Tuning an antibody against the cyanophage Pam3 baseplate plug protein

An isoleucine sits on a beta strand in the middle of this binding site, offering a branched, oily side chain that both chains of an antibody can reach. It belongs to the cyanophage baseplate Pam3 plug gp18 domain-containing protein, whose sequence here may cover just one domain.

The target: MGISTIPLRAIASQSVNVILAGQPCTIDLRQRGGRQYLSLSLNGTPICQGVLLVNRSAIVRAAYTGFIGDIAVIDTQGDDAPEYTGWGTRWFLAFNDAV

The starting binder, an antibody Fv: VH: QVQLQESGPGLVKPSETLSLTCTVSGGGSDVSKQDWGWIRQPPGKGLEWIGSIDKSGSTNYNPSLKSRVTISVDTSKNQFSLKMNSMTAADTAVYYCARLFNVQLKPDITGKNILVDYWGQGTLVTVSS VL: QSALTQPPSVSGAPGQRVAISCTGSSALIGPEYYVHWYQQLPRTAPKLLIYGNDQRLSGVPDRFSGSQSGTSASLVITGLQPEDEADYFCQSTDKNTGALVFGTGTKVTVL

Predicted structure:
């Protein structure tokens, strides 16, 4: 297993329904005040809501949620918070099933 | 992990009604929060979708079966069910209950793109006099 | 009334490459559709293998790959192994009716 990239478009708001380590998930990204916020649902149940995205910080902290793995933003060009125009080129949303 | 278990009679007489129940258990398995379906497979043959029920309670049925199919949910037992009237020998098949998931990978692709992410083990239903 | 057509069988020796086609009408396969693939081992229920044309589920070996072009989708198995002997089904959602439509199925035989 390992790290994989969740496919995103370079747009301000989006919702994706993906399967992460056998877990059917909805990831919702919203733009507010120039920043990106993430919400995650597993099997239709919210896991986290409105988490401000920053570089290389674990989003879910799986220890008390029952979610297998975790999600983090990776800035490939620096140490900055993601800007939506850079999704898929500079910033990537990564899933790690080994955490 | 979710688990799905079919239960019901293995033998049905022609013209009678088949009634199957799927018991949903395991983590993340609230029947009221997910989409469910029934799929059948005649012995040695392919897969045929029978129908679906979504988390809002809305049903969709295979047009060739629609007149004799009802799918319902029992939230108190965490189950969903299939009722099929007027059974014939052509309805002999393995019946699977299924959890459905609507996939969204690209924002510009709209509408439903449904998959089966988990299948029950299946139950053989034989229609014979 | 829509159908997804697959070859009835394909075969290969261990280590070889096999490909399974899945063809349908523009109501079933196209740029606005996802094709999903299921593996059914003998006397077992199907299980999801690949979804969204090319997304492998966790635990599925990378020798399995999927693609879609035009009104056709393909599942490719490279490095064929004896445990890959199974029936394989494609599946899509009919945009007009919302129906789940399964392919006719392909038996993969490992020689």
């Amino acid at each position: 297993m390992g790290i994989s990239t969740i496919p995103l478009r370079a747009i301000a708001s989006q919702s994706v329904n993906v399967i992460l380590a056998g877990q059917p998930c909805t990831i919702d990204l919203r733009q507010r005040g120039g920043r990106q916020y993430l919400s995650l649902s597993l099997n239709g149940t919210p896991i986290c809501q409105g988490v401000l995205l920053v570089n290389r910080s674990a989003i879910v902290r799986a220890a008390y949620t029952g979610f297998i793995g975790d999600i983090a933003v990776i800035d490939t060009q620096g140490d900055d918070a993601p800007e939506y125009t850079g999704w898929g080129t500079r910033w990537f949303l990564a899933f790690n099933d080994a955490v | 992990q979710v688990q799905l278990q079919e239960s019901g009679p293995g033998l049905v007489k022609p013209s009678e009604t088949l009634s199957l129940t799927c018991t949903v258990s395991g983590g993340g398995s609230d029947v009221s929060k997910q989409d469910w379906g029934w799929i059948r497979q005649p012995p040695g043959k392919g897969l045929e979708w029978i129908g679906s029920i979504d988390k809002s309670g809305s049903t969709n049925y295979n047009p060739s079966l629609k007149s004799r199919v009802t799918i319902s949910v029992d939230t108190s037992k965490n189950q969903f069910s299939l009722k099929m009237n007027s059974m014939t020998a052509a309805d002999t098949a393995v019946y699977y209950c299924a959890r459905l998931f609507n996939v969204q990978l690209k924002p510009d692709i709209t509408g439903k793109n449904i998959l089966v992410d988990y299948w029950g083990q299946g139950t053989l239903v034989t229609v014979s006099s | 009334q829509s159908a997804l057509t697959q070859p009835p069988s394909v075969s290969g020796a261990p280590g070889q490459r096999v490909a399974i086609s899945c063809t349908g009408s523009s109501a079933l396969i196209g740029p606005e559709y996802y094709v999903h693939w299921y593996q059914q081992l003998p006397r077992t229920a199907p299980k999801l293998l690949i979804y969204g044309n090319d997304q492998r589920l966790s635990g599925v070996p990378d020798r399995f790959s999927g693609s879609q072009s035009g009104t056709s989708a393909s599942l490719v198995i490279t490095g064929l192994q004896p445990e890959d002997e199974a029936d394989y089904f494609c599946q899509s959602t009919d945009k007009n009716t919302g129906a789940l439509v399964f392919g006719t199925g392909t038996k993969v035989t490992v020689l």

Every structure and outcome below comes from computer models of the complex, and none is measured. Binder residues are marked VH or VL and numbered sequentially along each chain, without an antibody numbering scheme.

At the start, CDR-H3 makes most of the contacts. VH F101 lies across target N17, V18, I19 and P24, while VH N102 and VH Q104 form backbone hydrogen bonds with target N17. VH L115 and the framework residue VL Y51 also meet that central isoleucine, target I19. Each candidate is made from the best design so far, the baseline, and compared with it.

What does VH R99→F / VL S58→R do? The CDR-H3 arginine rests against target P24 and hydrogen-bonds to target N43, and the CDR-L2 serine grazes target A21 and D97.

Result: Computed binding goes down, and the model cannot place the binder reliably. Phenylalanine cannot make the arginine's hydrogen bond, which may matter, though either mutation could be responsible.

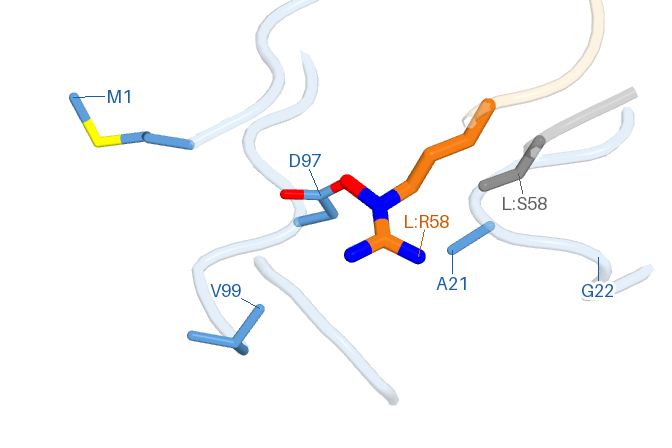
VL S58→R, with the old side chain in gray, the new one in orange and target residues, including A21, G22 and D97, in blue. In every panel, a dashed line is a polar contact in that particular model; only those that persist from model to model count as bonds in the text.

How about VH K33→R / VH P107→K? The CDR-H1 lysine skims target N43, G44 and T45, while the CDR-H3 proline leans on target R9 and I11.

Result: Predicted affinity is lower, with no dependable bound structure. The first swap conserves charge, so suspicion falls more on the second, which trades a rigid ring for a positive charge near target R9.

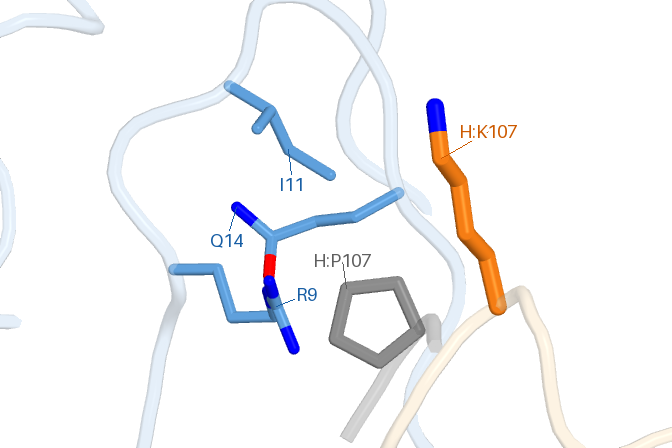
VH P107→K beside target R9, I11 and Q14.

What happens with VH S29→G / VL L57→M? The CDR-H1 serine has no consistent target contact, and the CDR-L2 leucine only brushes target I19.

Result: Computed binding goes up, and both mutations enter the baseline. VH G29 now lightly touches target N43, as VL M57 does target G22. Such faint contacts do not explain the gain.

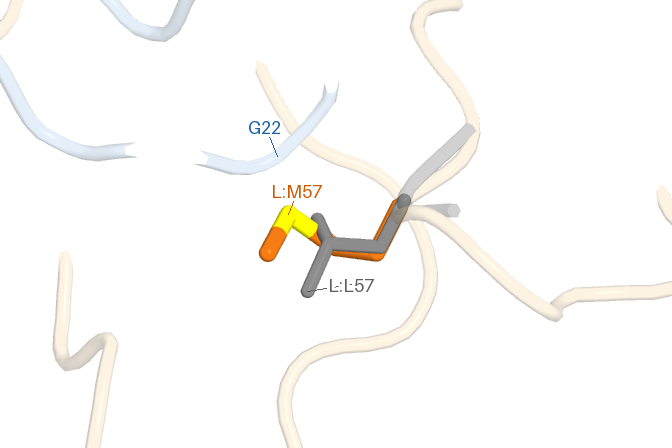
VL L57→M near target G22, with the old binder overlaid on the new pose.

Where does VH F101→Y / VL Y51→E lead? The phenylalanine covers target N17, V18, I19, P24 and now C25, and the tyrosine sits against target I19.

Result: Predicted affinity is much lower, and no trustworthy pose emerges. Both mutations bring polarity to a largely hydrophobic patch, where burying a hydroxyl or a charge is probably costly.

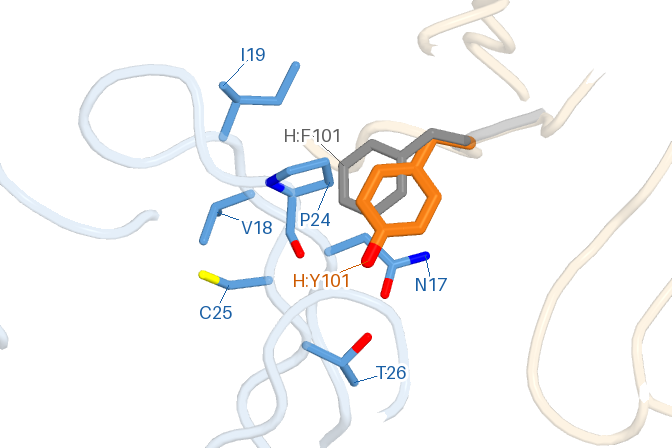
VH F101→Y overlaid on the earlier pose, among target N17, V18, I19, P24 and C25.

What about VH F101→P / VH D108→G? This changes the same phenylalanine, along with a CDR-H3 aspartate that just reaches target R9.

Result: Computed binding goes down sharply, leaving the complex uncertain. Proline lacks the broad aromatic face, and both proline and glycine could reshape the loop.

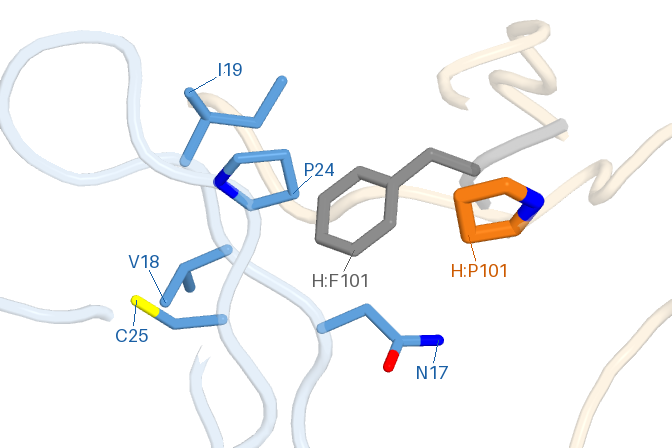
VH F101→P with target N17, V18, I19, P24 and C25.

How does VH N102→L / VL Y51→M fare? The asparagine has a backbone hydrogen bond with target N17, and the tyrosine contacts target I19.

Result: Predicted affinity is far lower, without a reliable structure to inspect. Greasy side chains alone evidently do not suffice, perhaps because the tyrosine's shape or the asparagine's backbone preferences matter.

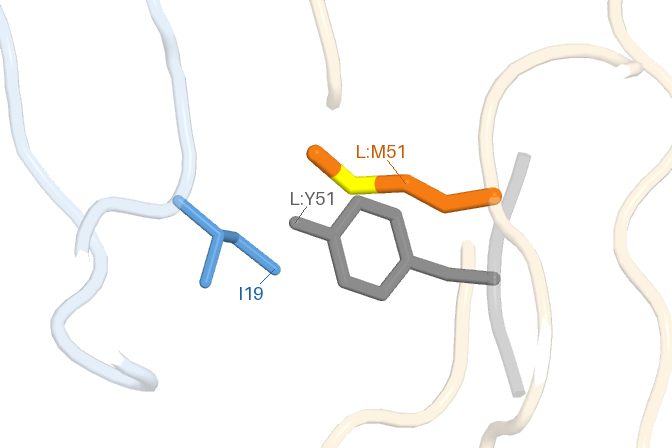
VL Y51→M next to target I19.

And VH R99→Q / VH D108→Q? These neutralize two CDR-H3 residues, the arginine bonded to target N43 and the aspartate at the edge of target R9.

Result: Computed binding goes down a long way, and the binder's position is unresolved. Glutamine can hydrogen-bond but has less reach than arginine. Both candidates replacing VH R99 lose ground, suggesting that it matters, although neither changes it alone.

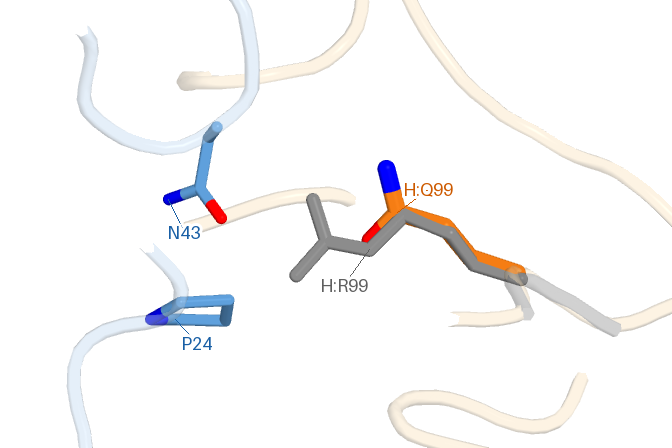
VH R99→Q overlaid on the earlier pose, near target P24 and N43.

What comes of VH Q104→N / VH D117→I, both in CDR-H3? The glutamine touches target V16 and N17, pairing backbones with the latter, while the aspartate hardly reaches target P24.

Result: Predicted affinity is higher, and this becomes the baseline. VH N104 keeps the backbone pairing and adds a hydrogen bond to the backbone of target S15. VH I117 settles against target I19 and P24, and neighboring VH Y118 gains a bond to the backbone of target G22. Replacing a charge with a hydrocarbon plausibly suits this patch, but the two mutations share the credit.

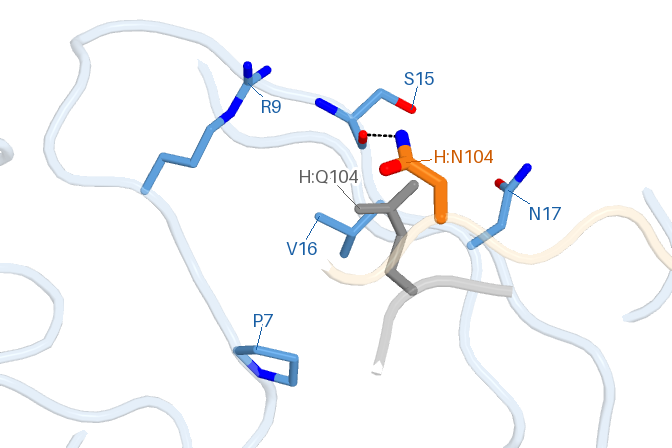
VH Q104→N alongside target S15, V16 and N17.

What do larger rings do in VH L105→F / VL Y51→W? The CDR-H3 leucine contacts target P7 and V18. The tyrosine lies against target I19 and, in this baseline, hydrogen-bonds to its backbone.

Result: Computed binding is about unchanged, so the baseline stays. VH F105 keeps the leucine's partners. VL W51 touches target V18 and I19 but lacks the backbone bond, and the bond from VH Y118 to target G22 also disappears. The mutations could be neutral or could offset each other.

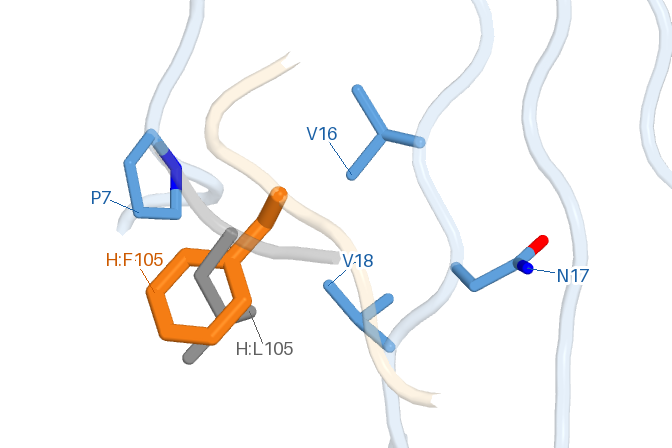
VH L105→F near target P7, V16, N17 and V18.

How does the site respond to VH I117→K / VL M57→W? Both existing residues now rest on target I19, and the isoleucine also meets target P24.

Result: Predicted affinity is much lower, with no convincing placement of the binder. Lysine puts a charge back beside hydrophobic residues, and tryptophan may crowd the same area.

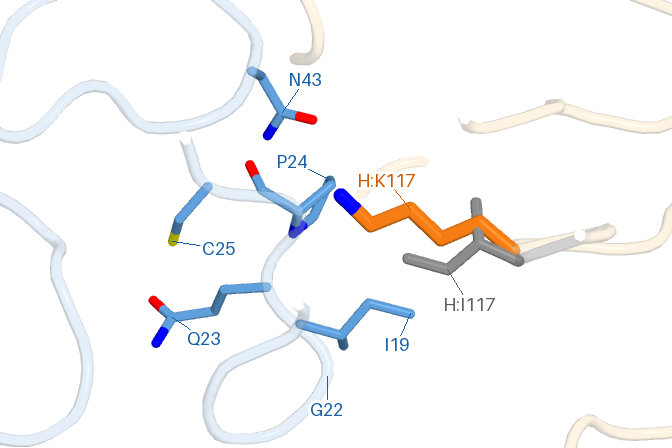
VH I117→K overlaid on the earlier pose, near target I19, G22, P24 and N43.

What if the pair is VH F101→Y / VL Y51→R? The phenylalanine spans target N17 through I19 and P24, and the tyrosine holds target I19 by side chain and backbone.

Result: Computed binding goes down steeply, and the pose is again uncertain. Neither charge at VL 51 has fared well, but both came with VH F101→Y, so the causes cannot be separated.

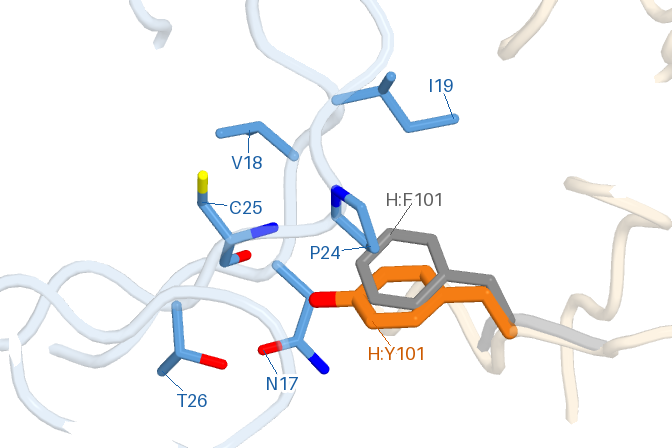
VH F101→Y overlaid on the earlier pose, facing target N17, V18, I19 and P24.

What follows from VH G28→K / VL Y51→F? The CDR-H1 glycine grazes target N43, and the tyrosine bonded to target I19 gives up only its hydroxyl.

Result: Predicted affinity is lower. VL F51 still lies against target I19 but makes no hydrogen bond, and VH K28 finds no lasting partner. The missing bond is a likely cause, though losing glycine's flexibility could contribute.

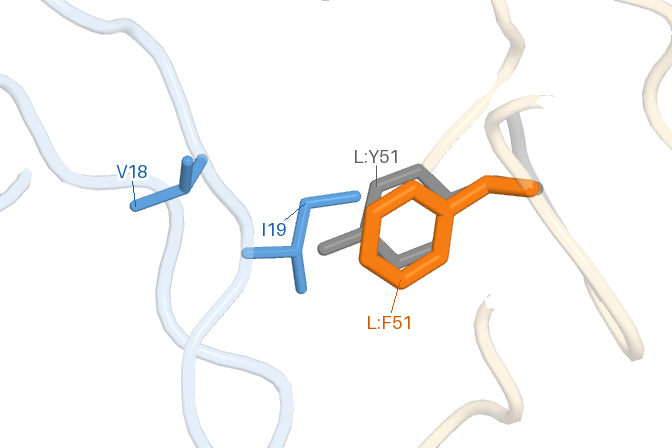
VL Y51→F beside target V18 and I19.

What does VH L105→F do by itself? The leucine it replaces sits against target P7 and V18.

Result: Computed binding goes up greatly, and the mutation joins the baseline. Oddly, the new ring only brushes target P7. Elsewhere, VH F101 gains contact with target C25, VH V103 with target I19 and VH N104 with target V16. The bonds to target S15 and G22 vanish, as does the contact between VH I117 and target I19.

The ring's own contacts do not explain the gain, so it may work by reseating the loop. Since the same mutation brought no gain alongside VL Y51→W, that tryptophan appears to cancel the benefit.

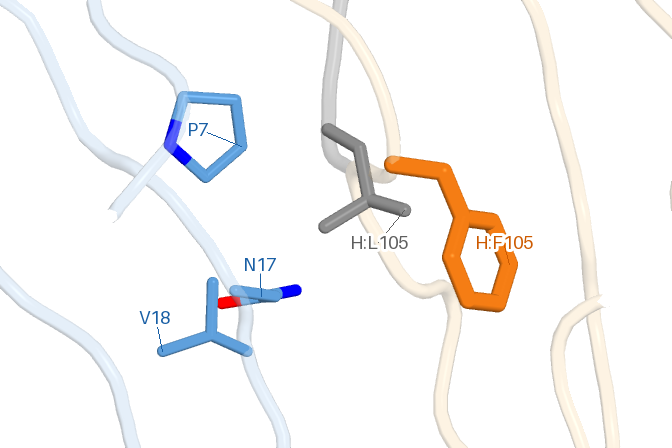
VH L105→F with target P7, N17 and V18.

What is the effect of VH I117→L? This moves one branch of the side chain that rests on target P24.

Result: Predicted affinity is far lower. Leucine still meets target P24, but VH F101 loses target C25, VH V103 loses target I19 and VH P107 loses target L8. Isoleucine's branching close to the backbone may help position the whole loop.

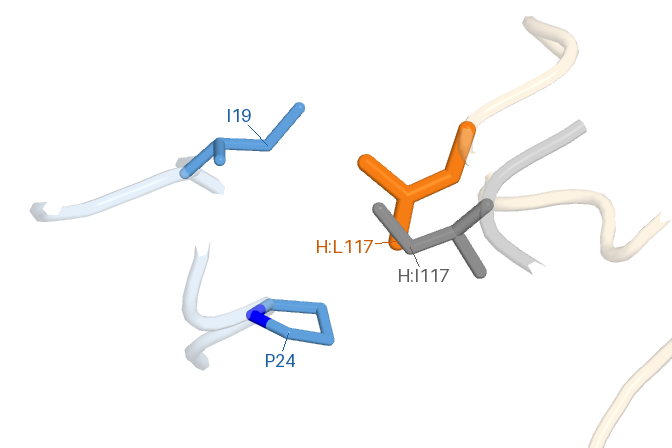
VH I117→L near target I19 and P24.

How about VH F105→E / VH Y118→W? The phenylalanine skims target P7, while the CDR-H3 tyrosine now leans on target P24 and hydrogen-bonds to target N43.

Result: Computed binding goes down despite several new contacts. VH E105 touches target P7 and V18 and pairs backbones with target N17, and VH R99 and VL M57 also gain contacts. However, VH W118 meets target N43 without a hydrogen bond and leaves target P24, while VH F101 loses target C25. Those losses, or a charge beside hydrophobic residues, may outweigh the additions.

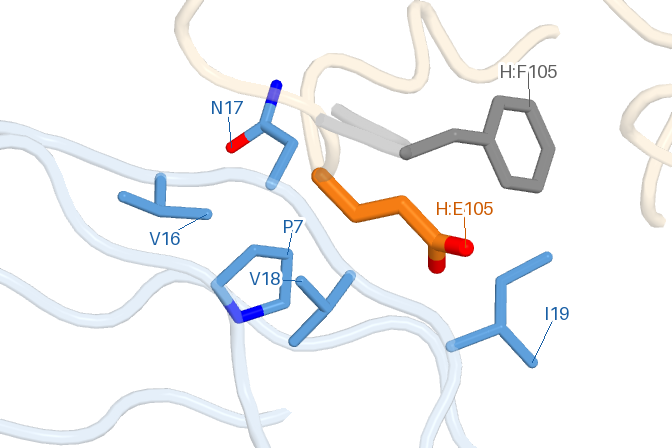
VH F105→E among target P7, V16, N17, V18 and I19.

What happens with VL Y51→N alone? The tyrosine both covers target I19 and bonds to its backbone.

Result: Predicted affinity is much lower. Asparagine still touches target I19, now joined by VL M57, but the hydrogen bond is gone. It is probably too short to do both of tyrosine's jobs, a reading that fits the loss of the same bond with phenylalanine and tryptophan.

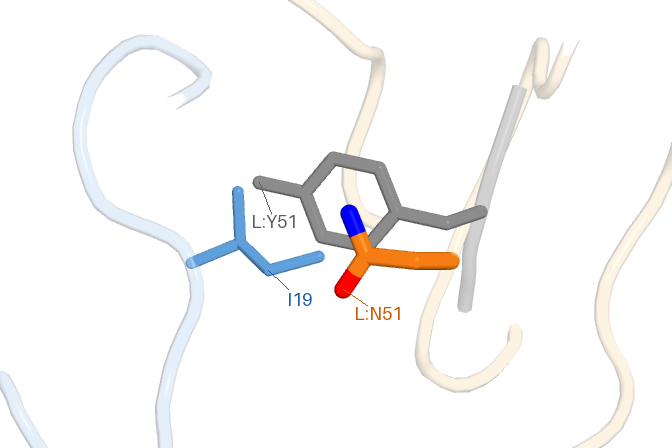
VL Y51→N next to target I19.

Where does VH P107→V / VH D108→E take the design? The proline lies along target P7, L8 and R9, and the aspartate has no regular partner on the target.

Result: Computed binding goes down sharply, even though VH E108 forms a salt bridge with target R9. VH V107 only grazes target R9 and I11. VH F105 and VH I117 gain contacts, but VH F101, V103 and N104 lose theirs with target C25, I19 and V16, respectively. The salt bridge seems unable to pay for a shifted loop.

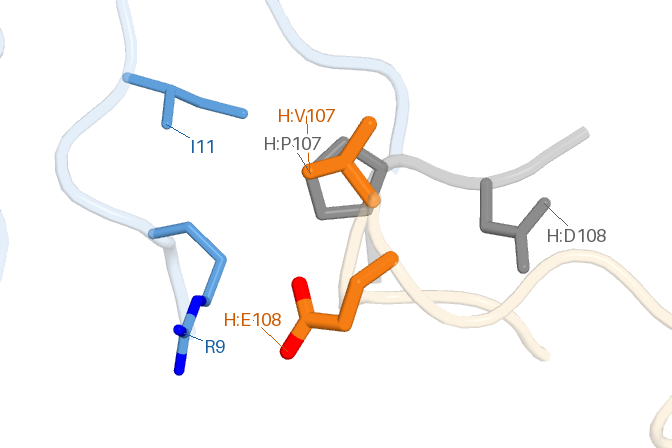
VH P107→V / VH D108→E near target R9 and I11, with the old binder overlaid on the new pose.

And VH P107→V / VL A99→G? The same proline is changed together with a CDR-L3 alanine that makes no consistent target contact.

Result: Predicted affinity is lower, and neither new residue stays in touch with the target. Every candidate replacing VH P107 falls behind, which suggests that its ring supplies useful contact and rigidity, though it is never changed alone.

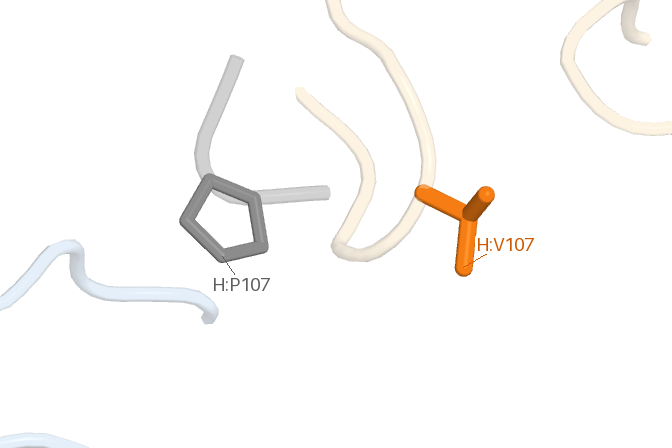
VH P107→V, with the old binder overlaid on the new pose and no target residue close enough to draw.

The best design therefore carries VH S29→G / VH Q104→N / VH L105→F / VH D117→I / VL L57→M. Its predicted affinity is much higher than the starting design's, and its interface is modelled with confidence.

Its sequence: VH: QVQLQESGPGLVKPSETLSLTCTVSGGGGDVSKQDWGWIRQPPGKGLEWIGSIDKSGSTNYNPSLKSRVTISVDTSKNQFSLKMNSMTAADTAVYYCARLFNVNFKPDITGKNILVIYWGQGTLVTVSS VL: QSALTQPPSVSGAPGQRVAISCTGSSALIGPEYYVHWYQQLPRTAPKLLIYGNDQRMSGVPDRFSGSQSGTSASLVITGLQPEDEADYFCQSTDKNTGALVFGTGTKVTVL

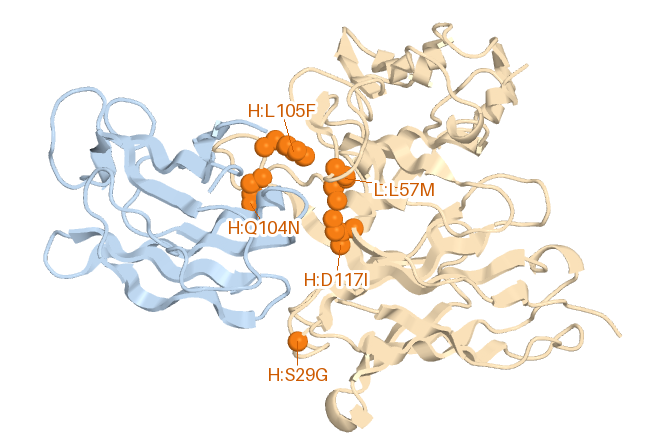
The whole final complex, with the target in pale blue, the binder in pale orange and side chains that differ from the start as orange spheres.

For this target, the predictions favor a closely fitted hydrophobic cover over target I19 and P24. Phenylalanine at VH 101 spans both, supported by VH V103, VH L115 and an isoleucine at VH 117, where even leucine is a poor substitute. Tyrosine at VL 51 supplies both a ring and a hydrogen bond for target I19. Around this core, the favored design keeps backbone hydrogen bonds from VH N102 and VH N104 to target N17, and hydrogen bonds from VH R99 and VH Y118 to target N43. Phenylalanine at VH 105 and proline at VH 107 appear to help seat the loop.

The predictions argue against shortening VL Y51 or losing its hydrogen bond and, on evidence from paired mutations, against adding charge or polarity near target I19 and P24 or replacing VH R99 or VH P107. They also give little reward for a new contact, even a salt bridge, when it comes at the expense of how CDR-H3 lies along the target's strand.